Q: The target is a TraR/DksA C4-type zinc finger protein from Dasania: MMNTQDKNKLIKQIEQRVIFLKQELLANDSLSVKKQIQSDDSSANLDLTIGAPVDETVYAGHRKELAELVKSFEWLNSEDAGYCELCGNTIPVARLEVVPHSRSCIECAAKQH

The starting antibody Fv, numbered sequentially along each chain, is: VH: QVQLVQSGAELKKPGSSVKVSCKASGYTFTDDSINWVKQAPGQGLEWIGRIDLSYGKTHYNQDFKDKATLTVDKSTNTAYMELSSLRSEDTAVYYCARSVELIISDWGQGTLVTVSS VL: DIQMTQSPSTLSASVGDRVTITCKASENIYKFLSWYQQKPGKAPKLLIYGASTLQTGVPSRFSGSGSGTDFTLTISSLQPDDFATYYCGQDYQKTWTFGQGTKVEVK

Computed backbone of the complex, before any changes:
Amino acid sequence: MMNTQDKNKLIKQIEQRVIFLKQELLANDSLSVKKQIQSDDSSANLDLTIGAPVDETVYAGHRKELAELVKSFEWLNSEDAGYCELCGNTIPVARLEVVPHSRSCIECAAKQH
Amino acid sequence: QVQLVQSGAELKKPGSSVKVSCKASGYTFTDDSINWVKQAPGQGLEWIGRIDLSYGKTHYNQDFKDKATLTVDKSTNTAYMELSSLRSEDTAVYYCARSVELIISDWGQGTLVTVSS
Amino acid sequence: DIQMTQSPSTLSASVGDRVTITCKASENIYKFLSWYQQKPGKAPKLLIYGASTLQTGVPSRFSGSGSGTDFTLTISSLQPDDFATYYCGQDYQKTWTFGQGTKVEVK
């Protein structure tokens, strides 16, 4: 069972990430940035047109990550915290610190592709 | 920018129903939601419920589940709230408000519904 | 449902004052709290979400703090435009709840 200190650290990390993703979703005008990256035409320019719709691909990625983080948040507050959802083995805290949106051990995650 | 424009004020008799519209203009993602909020005269804000603009999934404040019905017409980006069996305590300004991942960010101008004999 | 309790209900202040409004949740809502400003006859306006993140366009004299059950909205130096009613609201659960409001009025 995950100790209280590690659990609280992960919960804070997820909180911060969730708030950041919500900030990105709320500021959809900033995701449709009007700026062109000026690199003297020597690099890829991100051409962001004024009044363009919100980038559906970026929004979908943020919403998907947010949904998984919410599930991990609920899992960390449950009796199942720290146990792989697929096999029941303990997941190292170090893995959860890198991929807080995952509730699977590295072996089970690799099988899911 | 998202703008929410609500239908005009309504004067209703007790026992009747009213349907308030909330048209979203501009660009709205399919996962955005429209919330409805009641504010009785001189009172605070009371959340009624939320409807997802994509598939019409609803969540209700239990106090309003038998009073309010939330629907959406995707073809016009318009959300509706119907209040049934109106009583004098239903007199209020009703707001629609857009939320993104549950954060209520943009509000309509409000619709006054007055219920009197 | 999670209940949100604001204090004070009414606050009298002068331009230039530091104003502090508190909001208490009946359960742990982590940082999933927003603050709204409402002027008479107008719709509410989002000021702060995630307990402390300022919405775009909100003056920096507004700040929010807190986590868990206890939250604070602070106006560092009250301006004439800031006389209004302020509401907190939680978005931790799928069912939203608002505080009862705090009216900030001229002393």

A: Every structure and effect described here comes from computational prediction, not measurement.

Q: What does the swap VH D32->W in CDR-H1 do?

A: The modelled interaction gets stronger. Aspartate forms a salt bridge with target R63, whereas tryptophan lies against target L25, Y59 and R63 and hydrogen-bonds to Y59. Covering this largely nonpolar patch seems to outweigh the lost charge pair and some lost neighbouring contacts. W32 joins the template, the best design so far.

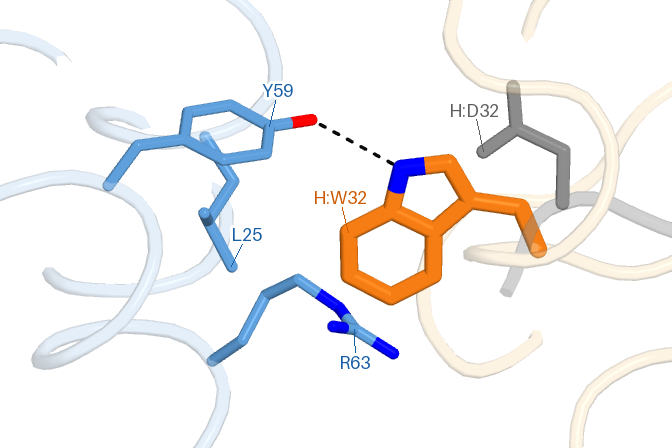
VH D32->W beside target L25, Y59 and R63, with the old side chain gray, the new one orange and the target's residues blue. Dashes in these pictures mark polar contacts in a single prediction; the discussion ignores those that don't recur across predictions.

Q: What about VH R98->L in CDR-H3?

A: It is predicted to diminish binding sharply. Arginine pairs with target D29, while leucine finds no lasting partner. The pose shifts, and VH W32 no longer rests against target L25 and Y59, suggesting that the salt bridge helps position the antibody. R98 stays.

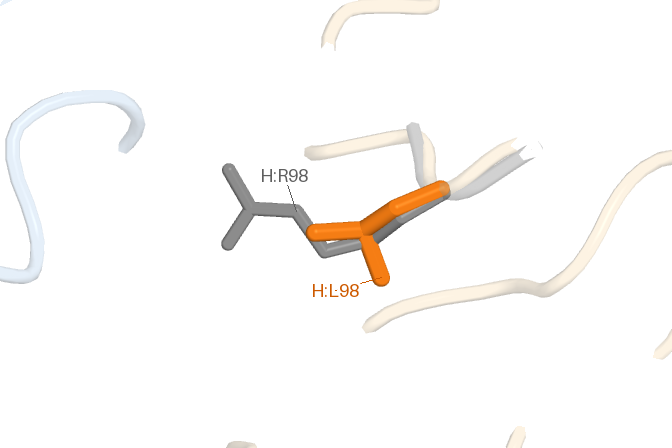
VH R98->L, with the old binder laid onto the new pose and no target residue close enough to draw.

Q: What happens with VH D31->E and VL Y92->P together?

A: The modelled interaction gets much weaker. In the template, D31 forms a salt bridge and a backbone hydrogen bond with target R63, and Y92 in CDR-L3 touches target F73. The variant cannot be placed reliably. Proline removes an aromatic ring and constrains the loop, but its effect can't be separated from the glutamate's. Neither is kept.

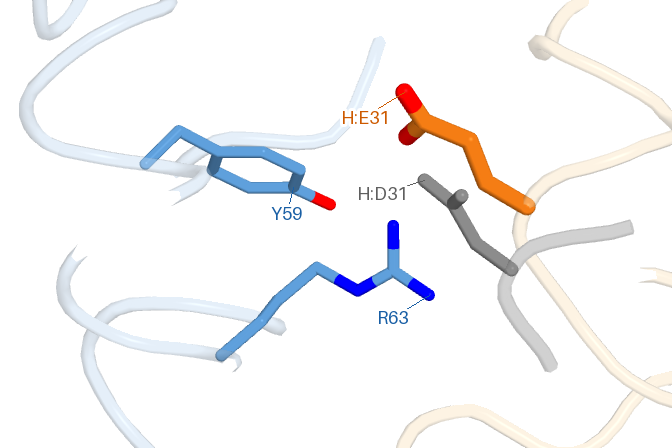
VH D31->E near target Y59 and R63.

Q: And VL K31->S with VL Y92->R?

A: This step is expected to enhance affinity. In CDR-L1, serine gives up lysine's packing against target E15 and I19, but keeps the backbone hydrogen bond to E15 and adds a side-chain one. Arginine still lies against target F73, and its positive tip pairs with target E74. Either swap could be responsible, and both enter the template.

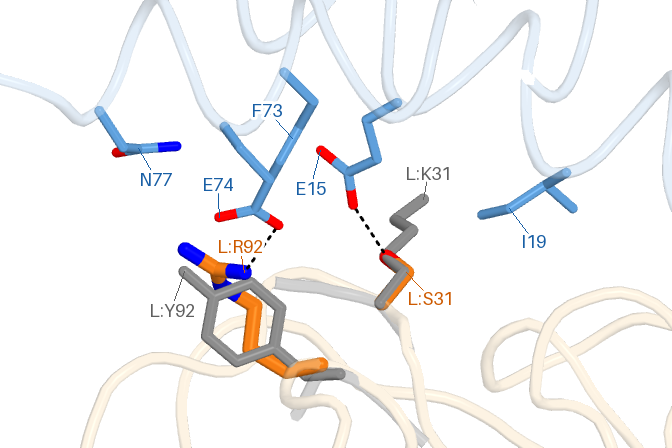
VL K31->S and Y92->R with target E15, I19, F73, E74 and N77.

Q: How do VH E101->N and VL Y30->S fare?

A: Together they are predicted to diminish binding greatly. E101 in CDR-H3 touches target K22, L66 and V70, with a backbone hydrogen bond to K22. Y30 in CDR-L1 covers target I11 and F73 and hydrogen-bonds to N77. Both replacements are shorter and may fall short of those partners, but the variant's placement is too uncertain to tell. The template stands.

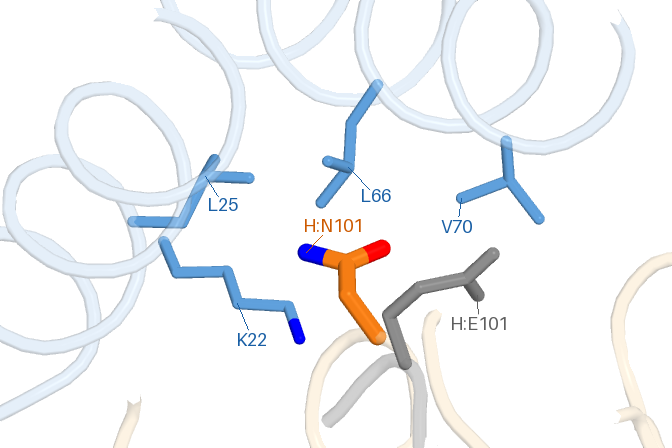
VH E101->N near target K22, L25, L66 and V70.

Q: Suppose the swaps are VL Y30->Q and VL F32->L?

A: Expected affinity is greatly reduced. The template's Y30 and F32 both meet target F73, with Y30 also reaching target I11 and F32 target V18. Without these rings, no dependable binding arrangement emerges. Flat aromatic faces probably suit this greasy helical surface, though the step doesn't show which matters more. Both rings stay.

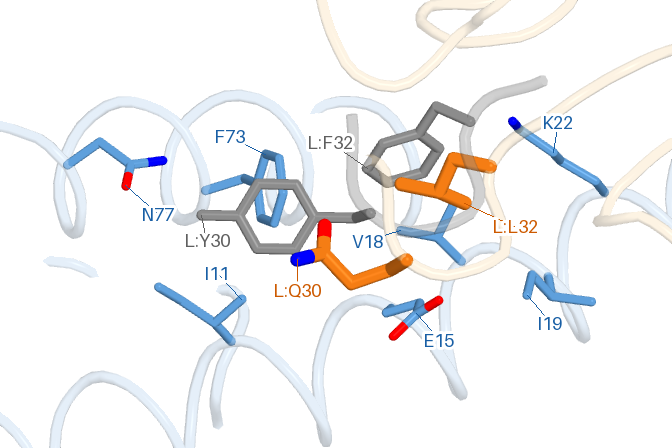
VL Y30->Q and F32->L among target I11, E15, V18, I19, K22, F73 and N77.

Q: What comes of VH D31->E paired with VL R92->L?

A: The modelled interaction gets far weaker. Glutamate keeps the backbone hydrogen bond to target R63 and touches target Y59, but loses the salt bridge to R63. Leucine retains contact with target F73 yet cannot pair with E74. Either loss could contribute, and the template is unchanged.

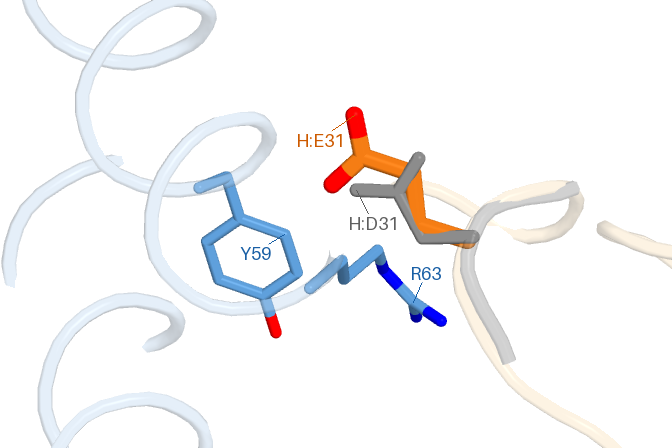
VH D31->E near target Y59 and R63, with the old binder laid onto the new pose.

Q: What about VH S54->N and VH V100->T?

A: They are predicted to diminish binding substantially. S54 in CDR-H2 hydrogen-bonds to target R63, which asparagine only grazes. V100 in CDR-H3 sits against target L26, a contact that the similarly shaped but more polar threonine doesn't hold. VH W32 also loses its packing with target L25 and R63. The cause could be either swap, and both are dropped.

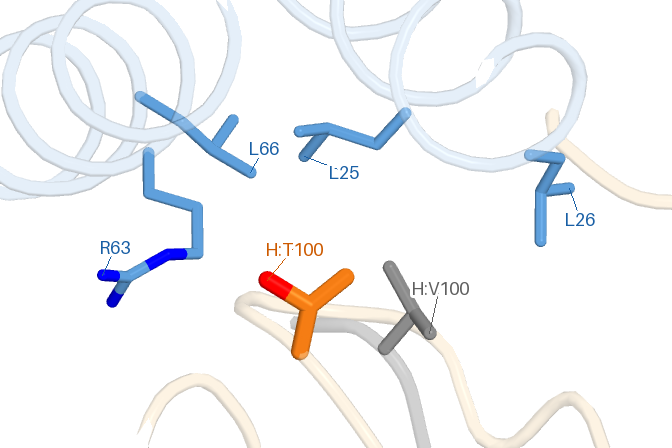
VH V100->T near target L25, L26, R63 and L66.

Q: What does VL R92->M do alone?

A: It is expected to reduce affinity considerably. Methionine, like leucine, preserves contact with target F73 but offers no charge to E74. This suggests that arginine's salt bridge matters in this template, although VH contacts also rearrange, with D31 losing its salt bridge to target R63. R92 remains.

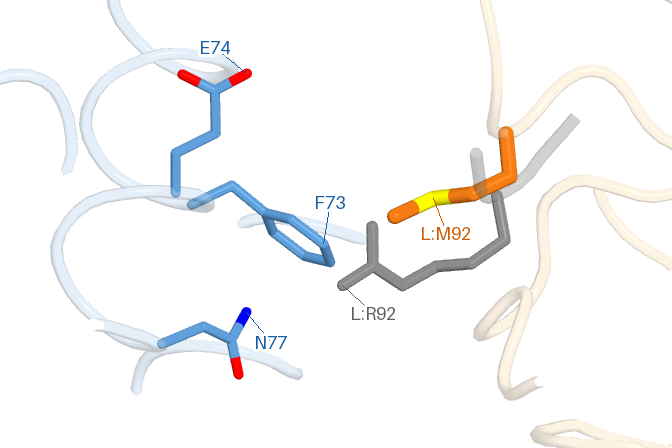
VL R92->M beside target F73, E74 and N77.

Q: And the framework swap VL Y49->K?

A: The modelled interaction becomes much weaker. Tyrosine rests against target Q23 and L26, and with lysine the model settles on no trustworthy arrangement. A flexible, charged chain is probably a poor substitute for a ring here, so even a framework residue can be important. Y49 is retained.

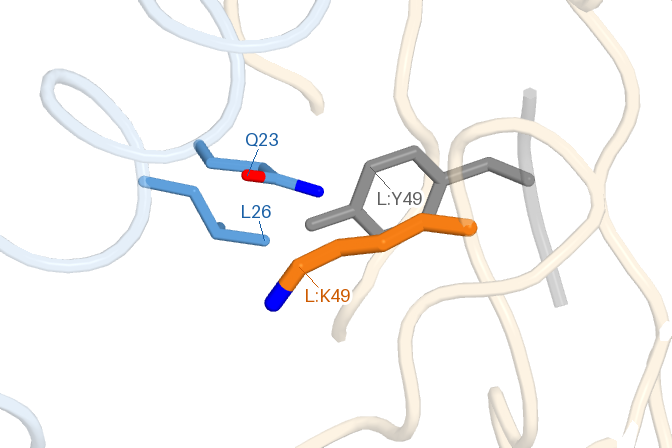
VL Y49->K beside target Q23 and L26.

Q: How does VH S54->E combine with VH I103->Y?

A: Predicted binding is greatly diminished. Glutamate loses serine's hydrogen bond to target R63, despite having the complementary charge. Tyrosine in CDR-H3 keeps isoleucine's contacts with target K22 and L26 and adds a hydrogen bond to the K22 backbone. However, VH W32 parts from target R63 and VH V100 from target L26. The bulkier residue may displace its neighbours, or position 54 may be responsible. Neither swap carries forward.

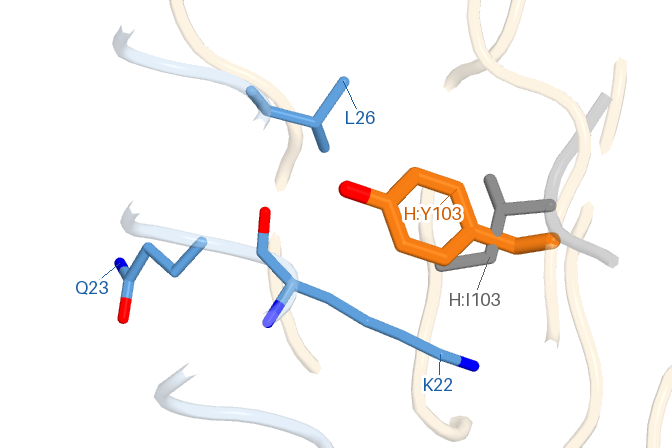
VH I103->Y near target K22, Q23 and L26.

Q: What follows from VL Y30->E and VL Y49->E?

A: The pair is expected to reduce affinity sharply. Y30 covers target I11 and F73, Y49 covers target Q23 and L26, and with glutamates the complex has no reliable geometry. Burying charges against nonpolar surface is probably costly, which fits the earlier polar replacements at both positions. The template keeps its tyrosines.

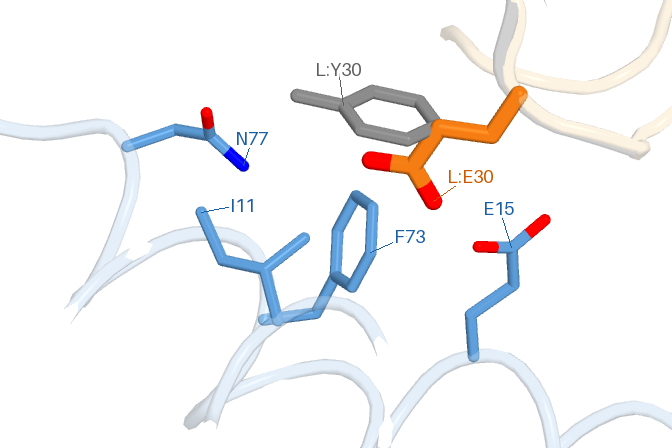
VL Y30->E near target I11, E15, F73 and N77, with the variant laid onto the earlier design's pose.

Q: What about VH D31->W with VH I103->L?

A: This step is predicted to boost binding. Tryptophan gives up the salt bridge to target R63 but keeps the backbone hydrogen bond, and spreads across target Y59, A60 and R63. Leucine holds target K22 and lets go of L26. Elsewhere, VH V100 gains target L25, VH E101 loses target K22, and VH D106 comes near the like-charged target D29. Broader packing at position 31 plausibly helps, though neither swap is tested alone. Both join the template.

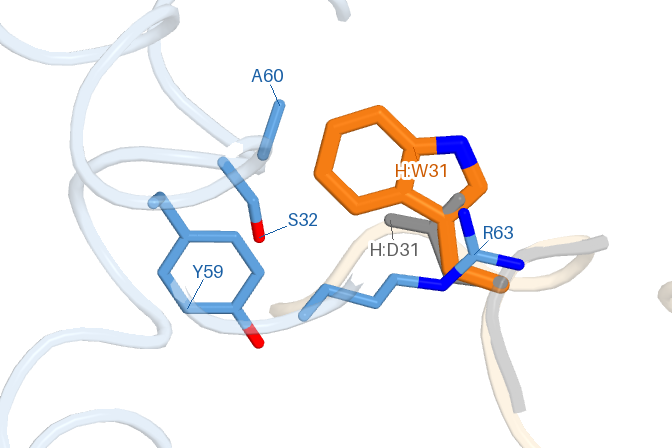
VH D31->W with target S32, Y59, A60 and R63.

Q: What is the effect of VH G56->D?

A: The modelled interaction is essentially unchanged. Neither residue makes lasting contact with the target from this CDR-H2 position, so the added charge apparently has little to act on. The template keeps glycine.

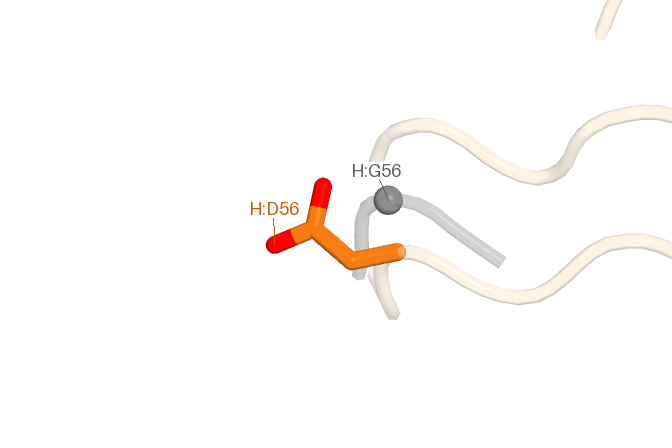
VH G56->D, with no target residue close enough to draw.

Q: And VH L53->P with VL W96->I?

A: Expected affinity stays about level. These CDR-H2 and CDR-L3 positions have no steady target contact before or after. VH S54 loses its hydrogen bond to target R63 and VL T53 its contact with target Q23, so those seem dispensable here. The template stays as it is.

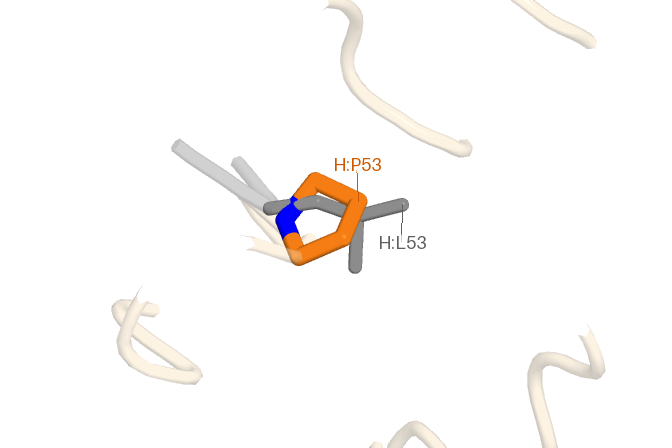
VH L53->P, with no target residue near enough to be shown.

Q: Which design is best overall?

A: The template carrying VH D31->W, D32->W and I103->L with VL K31->S and Y92->R. Its modelled interaction is much stronger than the starting design's, and its interface is confidently predicted. Its sequence is: VH: QVQLVQSGAELKKPGSSVKVSCKASGYTFTWWSINWVKQAPGQGLEWIGRIDLSYGKTHYNQDFKDKATLTVDKSTNTAYMELSSLRSEDTAVYYCARSVELLISDWGQGTLVTVSS VL: DIQMTQSPSTLSASVGDRVTITCKASENIYSFLSWYQQKPGKAPKLLIYGASTLQTGVPSRFSGSGSGTDFTLTISSLQPDDFATYYCGQDRQKTWTFGQGTKVEVK

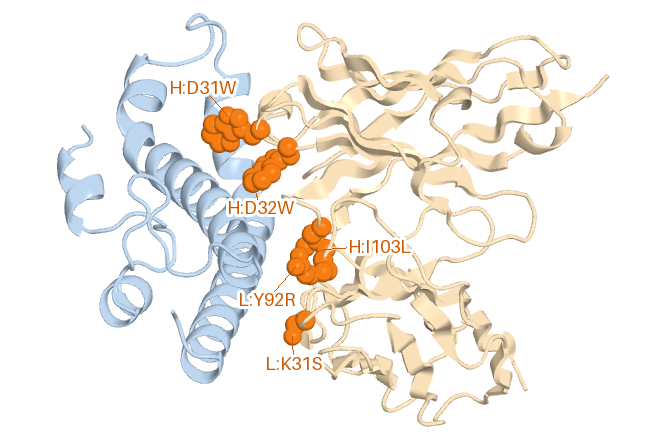
The whole final complex, with the target pale blue, the binder pale orange and side chains that differ from the start as orange spheres.

Q: What does this target want from a binder?

A: The predictions favor aromatic coverage of its helical surface. That means tryptophans at VH 31 and 32 around target Y59 and R63, rings at VL 30 and 32 around target F73, and tyrosine at VL 49 against target Q23 and L26. They also favor arginines at VH 98 and VL 92, paired with target D29 and E74.

With less certainty, since these are tested only in pairs, they favor serine at VL 31 for target E15, glutamate at VH 101 beside target L66, and aliphatic residues at VH 100 and 103 against target L25, L26 and K22.

They disfavor replacing those arginines with nonpolar residues, or the VL rings with smaller or charged ones. Swaps at positions that don't touch the target make little predicted difference.